Scientist: The target is a resolvase/invertase-type recombinase catalytic domain-containing protein from Clostridium.

Its sequence is: MKILKSLKDKKLGVYLRKESPAENIITGYGRLQWLKYELEEYKGDKKFFIDRSNEDTNLNFLIKAIKSKEIEAVLIWTLDDIDLNLINSLWVTCFMNEIQLISFYEGVIETKDIINTYTGQFSITR

The starting minibinder is: NRPVRRFFRSLGRAVSDYVADEAADIAAADDPETAAEREARYERQERILQRIIREDRREYLGE

In silico complex, binder last:
Amino acid sequence: MKILKSLKDKKLGVYLRKESPAENIITGYGRLQWLKYELEEYKGDKKFFIDRSNEDTNLNFLIKAIKSKEIEAVLIWTLDDIDLNLINSLWVTCFMNEIQLISFYEGVIETKDIINTYTGQFSITR
Amino acid sequence: NRPVRRFFRSLGRAVSDYVADEAADIAAADDPETAAEREARYERQERILQRIIREDRREYLGE
């Protein structure tokens, strides 16, 4: 991902939800393996925060790590993995700490990307 | 529009929760930045966020 070069050597927090068995079979990859490949040449420290289905423990650890300055940039897999209330909490935390929030699928995340994902009205709003 | 109202309600709650959590952390911390200075910084950031929310809502609703 070209955007990762702009982060230089920032401490990167990587959040993902483990893929379903069906997704793993179809793609031939786990999400963690794919992100490790994309981050192979990333120069900064990386910390992975991984949740299983229906838990948000590690997302909350990421939010705490941002507030404690342990994390200086955030990469998620997709907005589709994260409940609206939690992605808004993460987004606000990133904004307030002046760090960038990036999605592997959506790119650099802005407020309108979150709106479009959670309302399902992409063609109407653009 | 119910999904749009839910989005903005959730975003407003996230802003409020962030500010409340940081106010509690300030009260508990030995921090060289004064509580007044930090609160002023957070109030400025909150105003910027609320402006972004209003502008994005207006654009999304076709205003």
């Amino acid at each position: 991902m070209k955007i990762l070069k702009s982060l230089k050597d920032k401490k990167l927090g990587v959040y993902l939800r483990k893929e379903s068995p069906a997704e793993n079979i179809i793609t031939g990859y786990g999400r963690l393996q794919w992100l490790k490949y994309e981050l192979e040449e990333y120069k900064g420290d990386k910390k992975f925060f991984i949740d299983r289905s229906n838990e948000d423990t590690n997302l909350n650890f990421l939010i705490k790590a941002i507030k404690s300055k342990e994390i200086e940039a955030v990469l998620i897999w997709t907005l589709d993995d994260i409940d609206l209330n939690l992605i808004n909490s993460l987004w606000v935390t990133c904004f307030m700490n002046e760090i960038q929030l990036i999605s592997f699928y959506e790119g650099v995340i802005e407020t309108k990307d979150i709106i479009n994902t959670y309302t399902g009205q992409f063609s109407i709003t653009r | 529009n119910r999904p749009v109202r839910r989005f903005f309600r959730s975003l407003g709650r996230a802003v409020s929760d962030y500010v409340a959590d940081e106010a509690a952390d300030i009260a508990a911390a030995d921090d060289p930045e004064t509580a007044a200075e930090r609160e002023a910084r957070y109030e400025r950031q909150e105003r910027i966020l609320q402006r972004i929310i209003r502008e994005d809502r207006r654009e999304y609703l076709g205003e």

Colleague: Every structure and binding outcome here is a computational prediction, not a measurement.

Scientist: Does Gln45Arg hurt or help the binder's hold on the target?

Colleague: It is predicted to hurt badly. Gln45, on the binder's second helix, rests against target Met96 and hydrogen-bonds to its backbone. The arginine variant cannot be placed reliably, so perhaps the longer, charged side chain fits poorly in these surroundings.

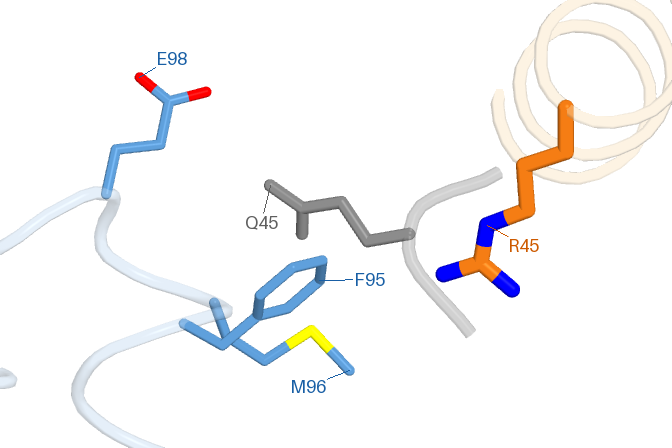
Gln45Arg near target Phe95, Met96 and Glu98, with the old side chain gray, the new one orange and target residues blue. Here and below, any dashes link polar atoms that lie close in one sampled model; the text goes by what most predictions agree on, which may be fewer bonds.

Scientist: How does Ala14Asp look for binding?

Colleague: Very poor; predicted binding deteriorates sharply. Ala14, on the binder's first helix, sits against target Asn88 and Val92, and with aspartate no dependable complex emerges. Burying a charge in that snug spot is probably costly.

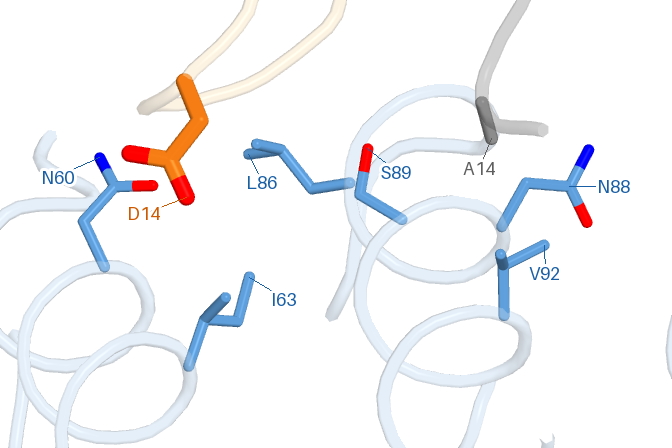
Ala14Asp beside target Asn88, Ser89 and Val92.

Scientist: Would Ala14Ser + Glu22Leu + Gln45Arg disrupt binding?

Colleague: Yes, severely, in the prediction, leaving the binding arrangement uncertain. Binder Glu22 only grazes target Lys67, while Ala14 and Gln45 make direct contacts. The arginine already does harm alone, so the other mutations cannot be judged.

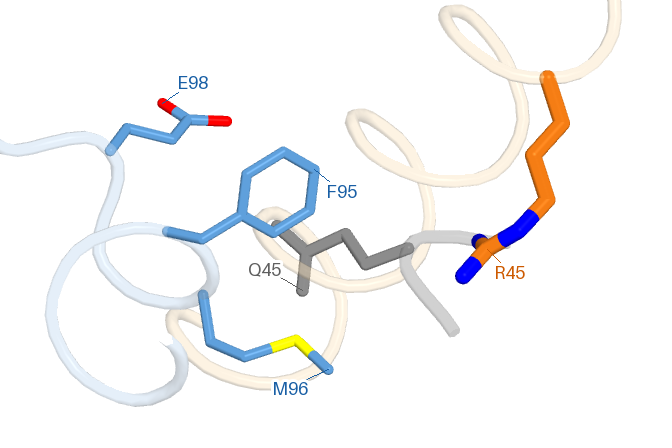
Gln45Arg with target Phe95, Met96 and Glu98.

Scientist: Does the Val4Ala + Phe8Met variant bind less well than the starting design?

Colleague: Yes, it is expected to bind far less well. On the first helix, Phe8 lies against target Ile115 and Val4 brushes target Thr119. The variant has no trustworthy placement, possibly because it offers less hydrophobic surface.

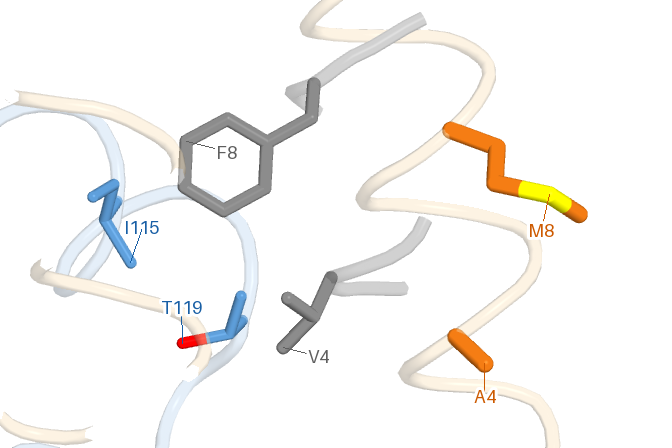
Phe8Met and Val4Ala near target Ile115 and Thr119.

Scientist: Say whether Pro3Leu + Arg41Tyr hurts or helps.

Colleague: It helps predicted binding, and this becomes the best design so far. Binder Pro3 touches target Thr119, whereas leucine reaches target Phe122. On the second helix, Arg41 has no lasting partner, but tyrosine hydrogen-bonds to the target's Glu98 and Met96 backbone, while binder Gln45 loses its bond to that backbone. Either mutation could supply the gain.

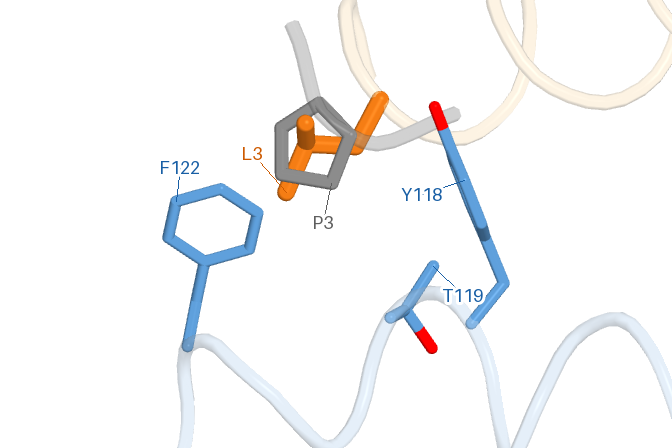
Pro3Leu beside target Tyr118, Thr119 and Phe122.

Scientist: With those two kept, how does Arg6Tyr + Glu22Arg + Asp56Glu look?

Colleague: Poor; computed binding falls steeply. Beforehand, binder Arg6 and Asp56 hydrogen-bond to target Tyr118 and Thr111, respectively. Afterwards the complex is too uncertain to read. Disturbing those bonds, or putting a positive charge near target Lys67, might be responsible.

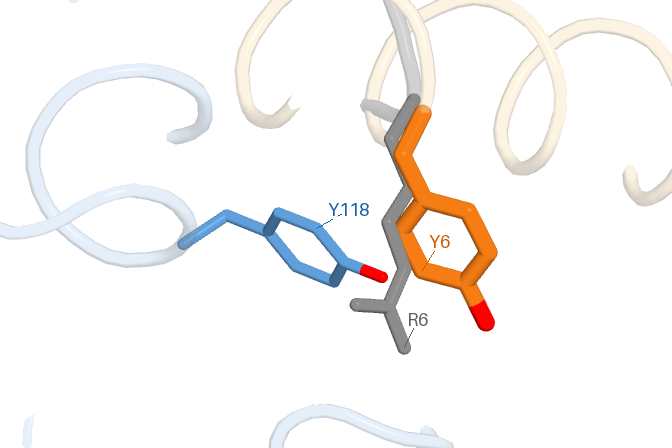
Arg6Tyr next to target Tyr118.

Scientist: Would Tyr41Leu disrupt binding?

Colleague: No, modelled binding looks about the same. Leucine gives up both hydrogen bonds but leans on target Glu98. Binder Tyr42 also picks up target Met96 and Asn97, and binder Phe7 meets target Thr111, which may compensate. With no clear gain, Tyr41 stays.

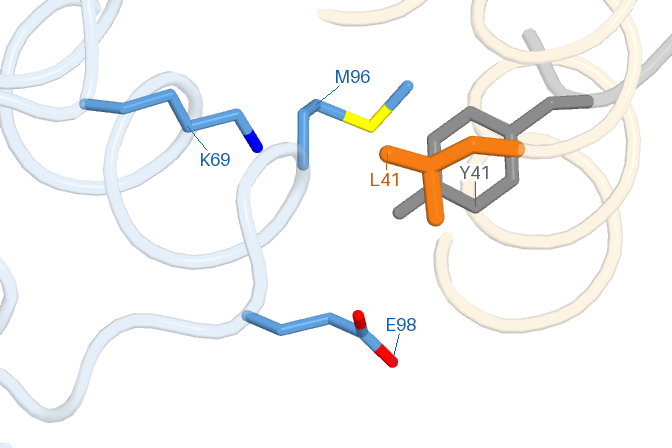
Tyr41Leu near target Lys69, Met96 and Glu98.

Scientist: Does the Asp56Leu variant bind less well than the best design so far?

Colleague: No, it is predicted to bind far better, and the mutation is carried forward. This second-helix position trades a hydrogen bond with target Thr111 for packing against target Thr111 and Lys112. Leucine probably suits the threonine's methyl group and the lysine's carbon chain, and avoids the cost of stripping water from a carboxylate. Elsewhere, binder Leu3, Ser10 and Tyr42 gain contacts too.

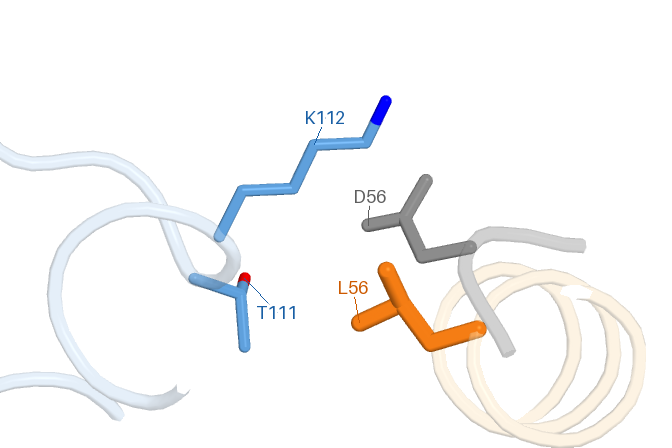
Asp56Leu beside target Thr111 and Lys112.

Scientist: Does Phe7Ile + Tyr60Val hurt or help?

Colleague: It hurts predicted binding greatly. Binder Phe7 nestles among target Leu84, Thr111, Ile114 and Ile115, while binder Tyr60 covers target Ile115 and hydrogen-bonds to target Asn116. The variant finds no convincing position; its shorter, branched side chains likely cannot fill the space the rings occupy.

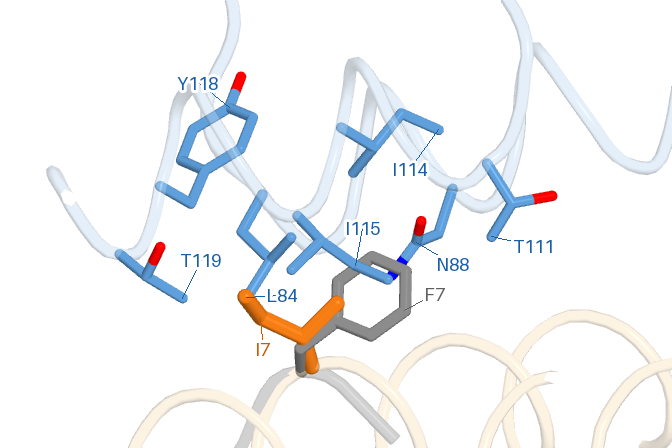
Phe7Ile among target Leu84, Thr111, Ile114 and Ile115.

Scientist: How does Leu49Pro + Glu59Asp look?

Colleague: Poor, with a large predicted loss and no reliable complex. Binder Leu49 normally meets target Trp91, Val92 and Phe95, and binder Glu59 forms a salt bridge with target Lys112. Proline probably distorts the second helix, and aspartate may fall short of the lysine.

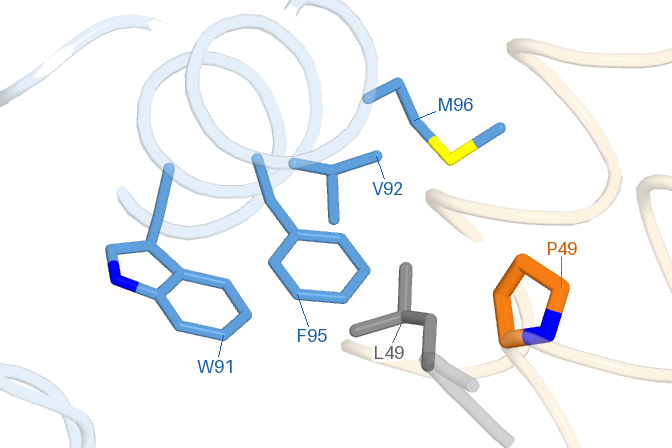
Leu49Pro near target Trp91, Val92 and Phe95.

Scientist: Would Tyr18Gln + Leu56Gln disrupt binding?

Colleague: Yes, modelled binding is heavily disrupted. Tyr18, on the first helix, spans the target's Lys67, Val92, Thr93 and Met96 and hydrogen-bonds to its Asn97. Glutamine still touches Val92 and Met96 and bonds to Lys67 and Thr93, but loses Asn97. Binder Gln56 keeps only target Thr111, and the binder's Glu59 salt bridge and Tyr60 hydrogen bond disappear. New polar contacts seem a poor exchange for broad packing.

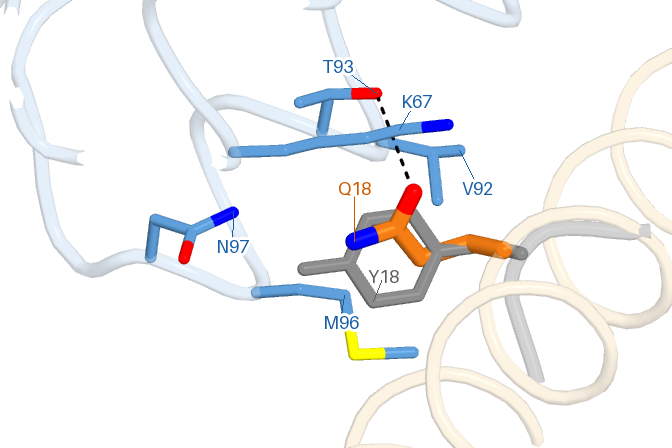
Tyr18Gln with target Lys67, Val92, Thr93, Met96 and Asn97.

Scientist: Does Leu3Asn + Gln45Met + Glu59Gln bind less well than the best design so far?

Colleague: Yes, far less well, by prediction. Binder Asn3 keeps target Thr119 but loses target Tyr118, and binder Arg6 loses its hydrogen bond to that tyrosine. Methionine swaps a bond to the target's Phe95 backbone for contact with Phe95 and Met96. Neutral Gln59 gives up the salt bridge to target Lys112. This step cannot separate their effects.

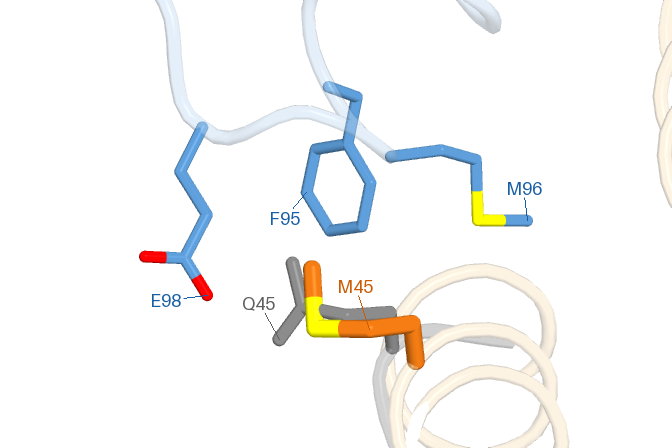
Gln45Met near target Phe95, Met96 and Glu98.

Scientist: Say whether Leu3Ser + Ile52Arg hurts or helps.

Colleague: It hurts, with a large computed drop. Serine scarcely reaches target Tyr118 and Thr119, which leucine covers. Binder Ile52 rests on target Phe95, whereas arginine finds no stable partner. Binder Phe7 and Ser10 also lose target Leu84, so reduced hydrophobic contact is a plausible cause.

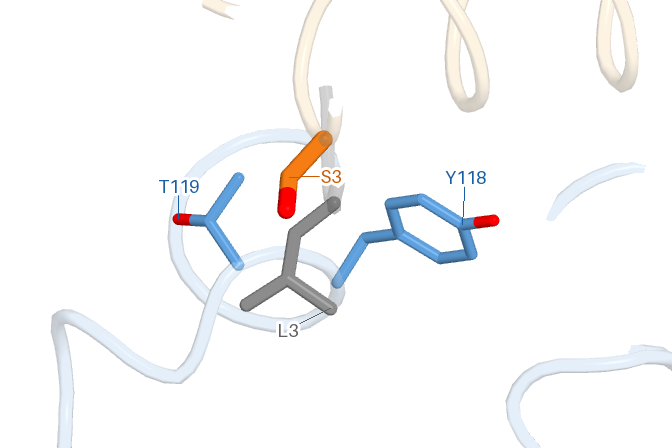
Leu3Ser beside target Tyr118 and Thr119.

Scientist: How does Phe7Tyr look for binding?

Colleague: Poor; predicted binding deteriorates. The ring keeps target Leu84, Ile114 and Ile115 but loses Thr111, and binder Gln45 loses its bond to the target's Phe95 backbone. The added hydroxyl may be unwelcome in this largely nonpolar pocket.

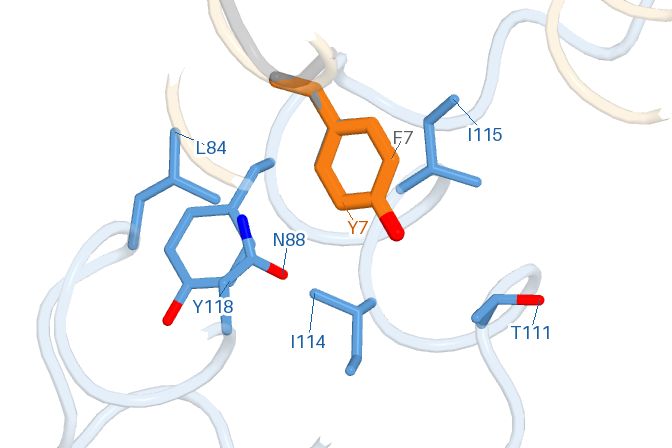
Phe7Tyr among target Leu84, Thr111, Ile114 and Ile115.

Scientist: Would Leu49Phe + Glu59Asp disrupt binding?

Colleague: Yes, a severe loss is expected. Phenylalanine retains target Val92 and Phe95 but not Trp91, and aspartate loses the bridge to target Lys112. Binder Ser10 also loses target Leu84 and Asn85. The bulkier ring may shift the helices, though the missing salt bridge could matter as much.

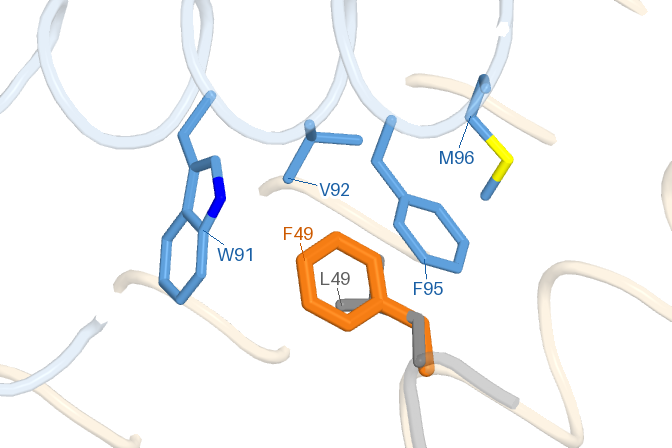
Leu49Phe near target Trp91, Val92 and Phe95.

Scientist: Does Tyr42Leu + Gln45Arg + Ile48Val bind less well than the best design so far?

Colleague: No, it is predicted to bind better, and all three are kept. Arginine preserves glutamine's bond to the target's Phe95 backbone and also lies along target Phe95, Met96 and Glu98. Binder Leu42 gives up tyrosine's contact with target Met96, while Val48 still touches target Phe95. Gln45Arg alone does harm in the starting design, so context matters: smaller neighbours may make room for it, or the mutations kept earlier may help.

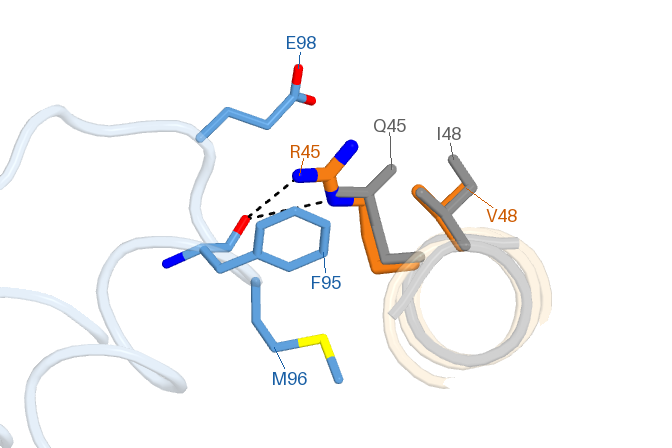
Gln45Arg and Ile48Val with target Phe95, Met96 and Glu98.

Scientist: Which design is best overall?

Colleague: The one carrying Pro3Leu + Arg41Tyr + Tyr42Leu + Gln45Arg + Ile48Val + Asp56Leu. Its predicted binding is far better than the starting design's, and its interface is modelled with confidence.

Its sequence is: NRLVRRFFRSLGRAVSDYVADEAADIAAADDPETAAEREAYLERRERVLQRIIRELRREYLGE

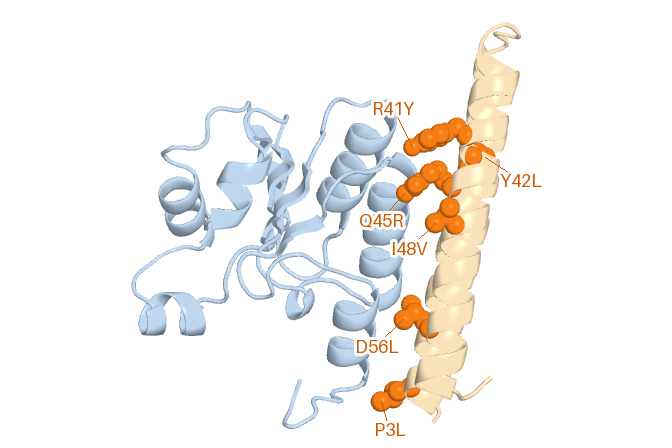
The whole final complex, with the target pale blue, the binder pale orange and side chains that differ from the start as orange spheres.

Scientist: What does this target want from a binder?

Colleague: The predictions favor two helices presenting a closely fitted, mostly hydrophobic face. Single mutations give the clearest guidance: leucine over aspartate at binder position 56, against target Thr111 and Lys112; phenylalanine over tyrosine at 7, among target Leu84, Ile114 and Ile115; and alanine over aspartate at 14, beside target Asn88. Position 41 accepts tyrosine or leucine.

Combined mutations suggest, less firmly, keeping the binder's Leu3 against target Tyr118 and Thr119, its Leu49 and Ile52 around target Phe95, and aromatic rings at 8, 18 and 60. They also favor binder Glu59 paired with target Lys112, while Arg45 appears in an improved design only alongside Leu42 and Val48. Designs fare worse in the predictions when they put polar or charged groups on hydrophobic contacts, remove those rings, or place proline within the second helix.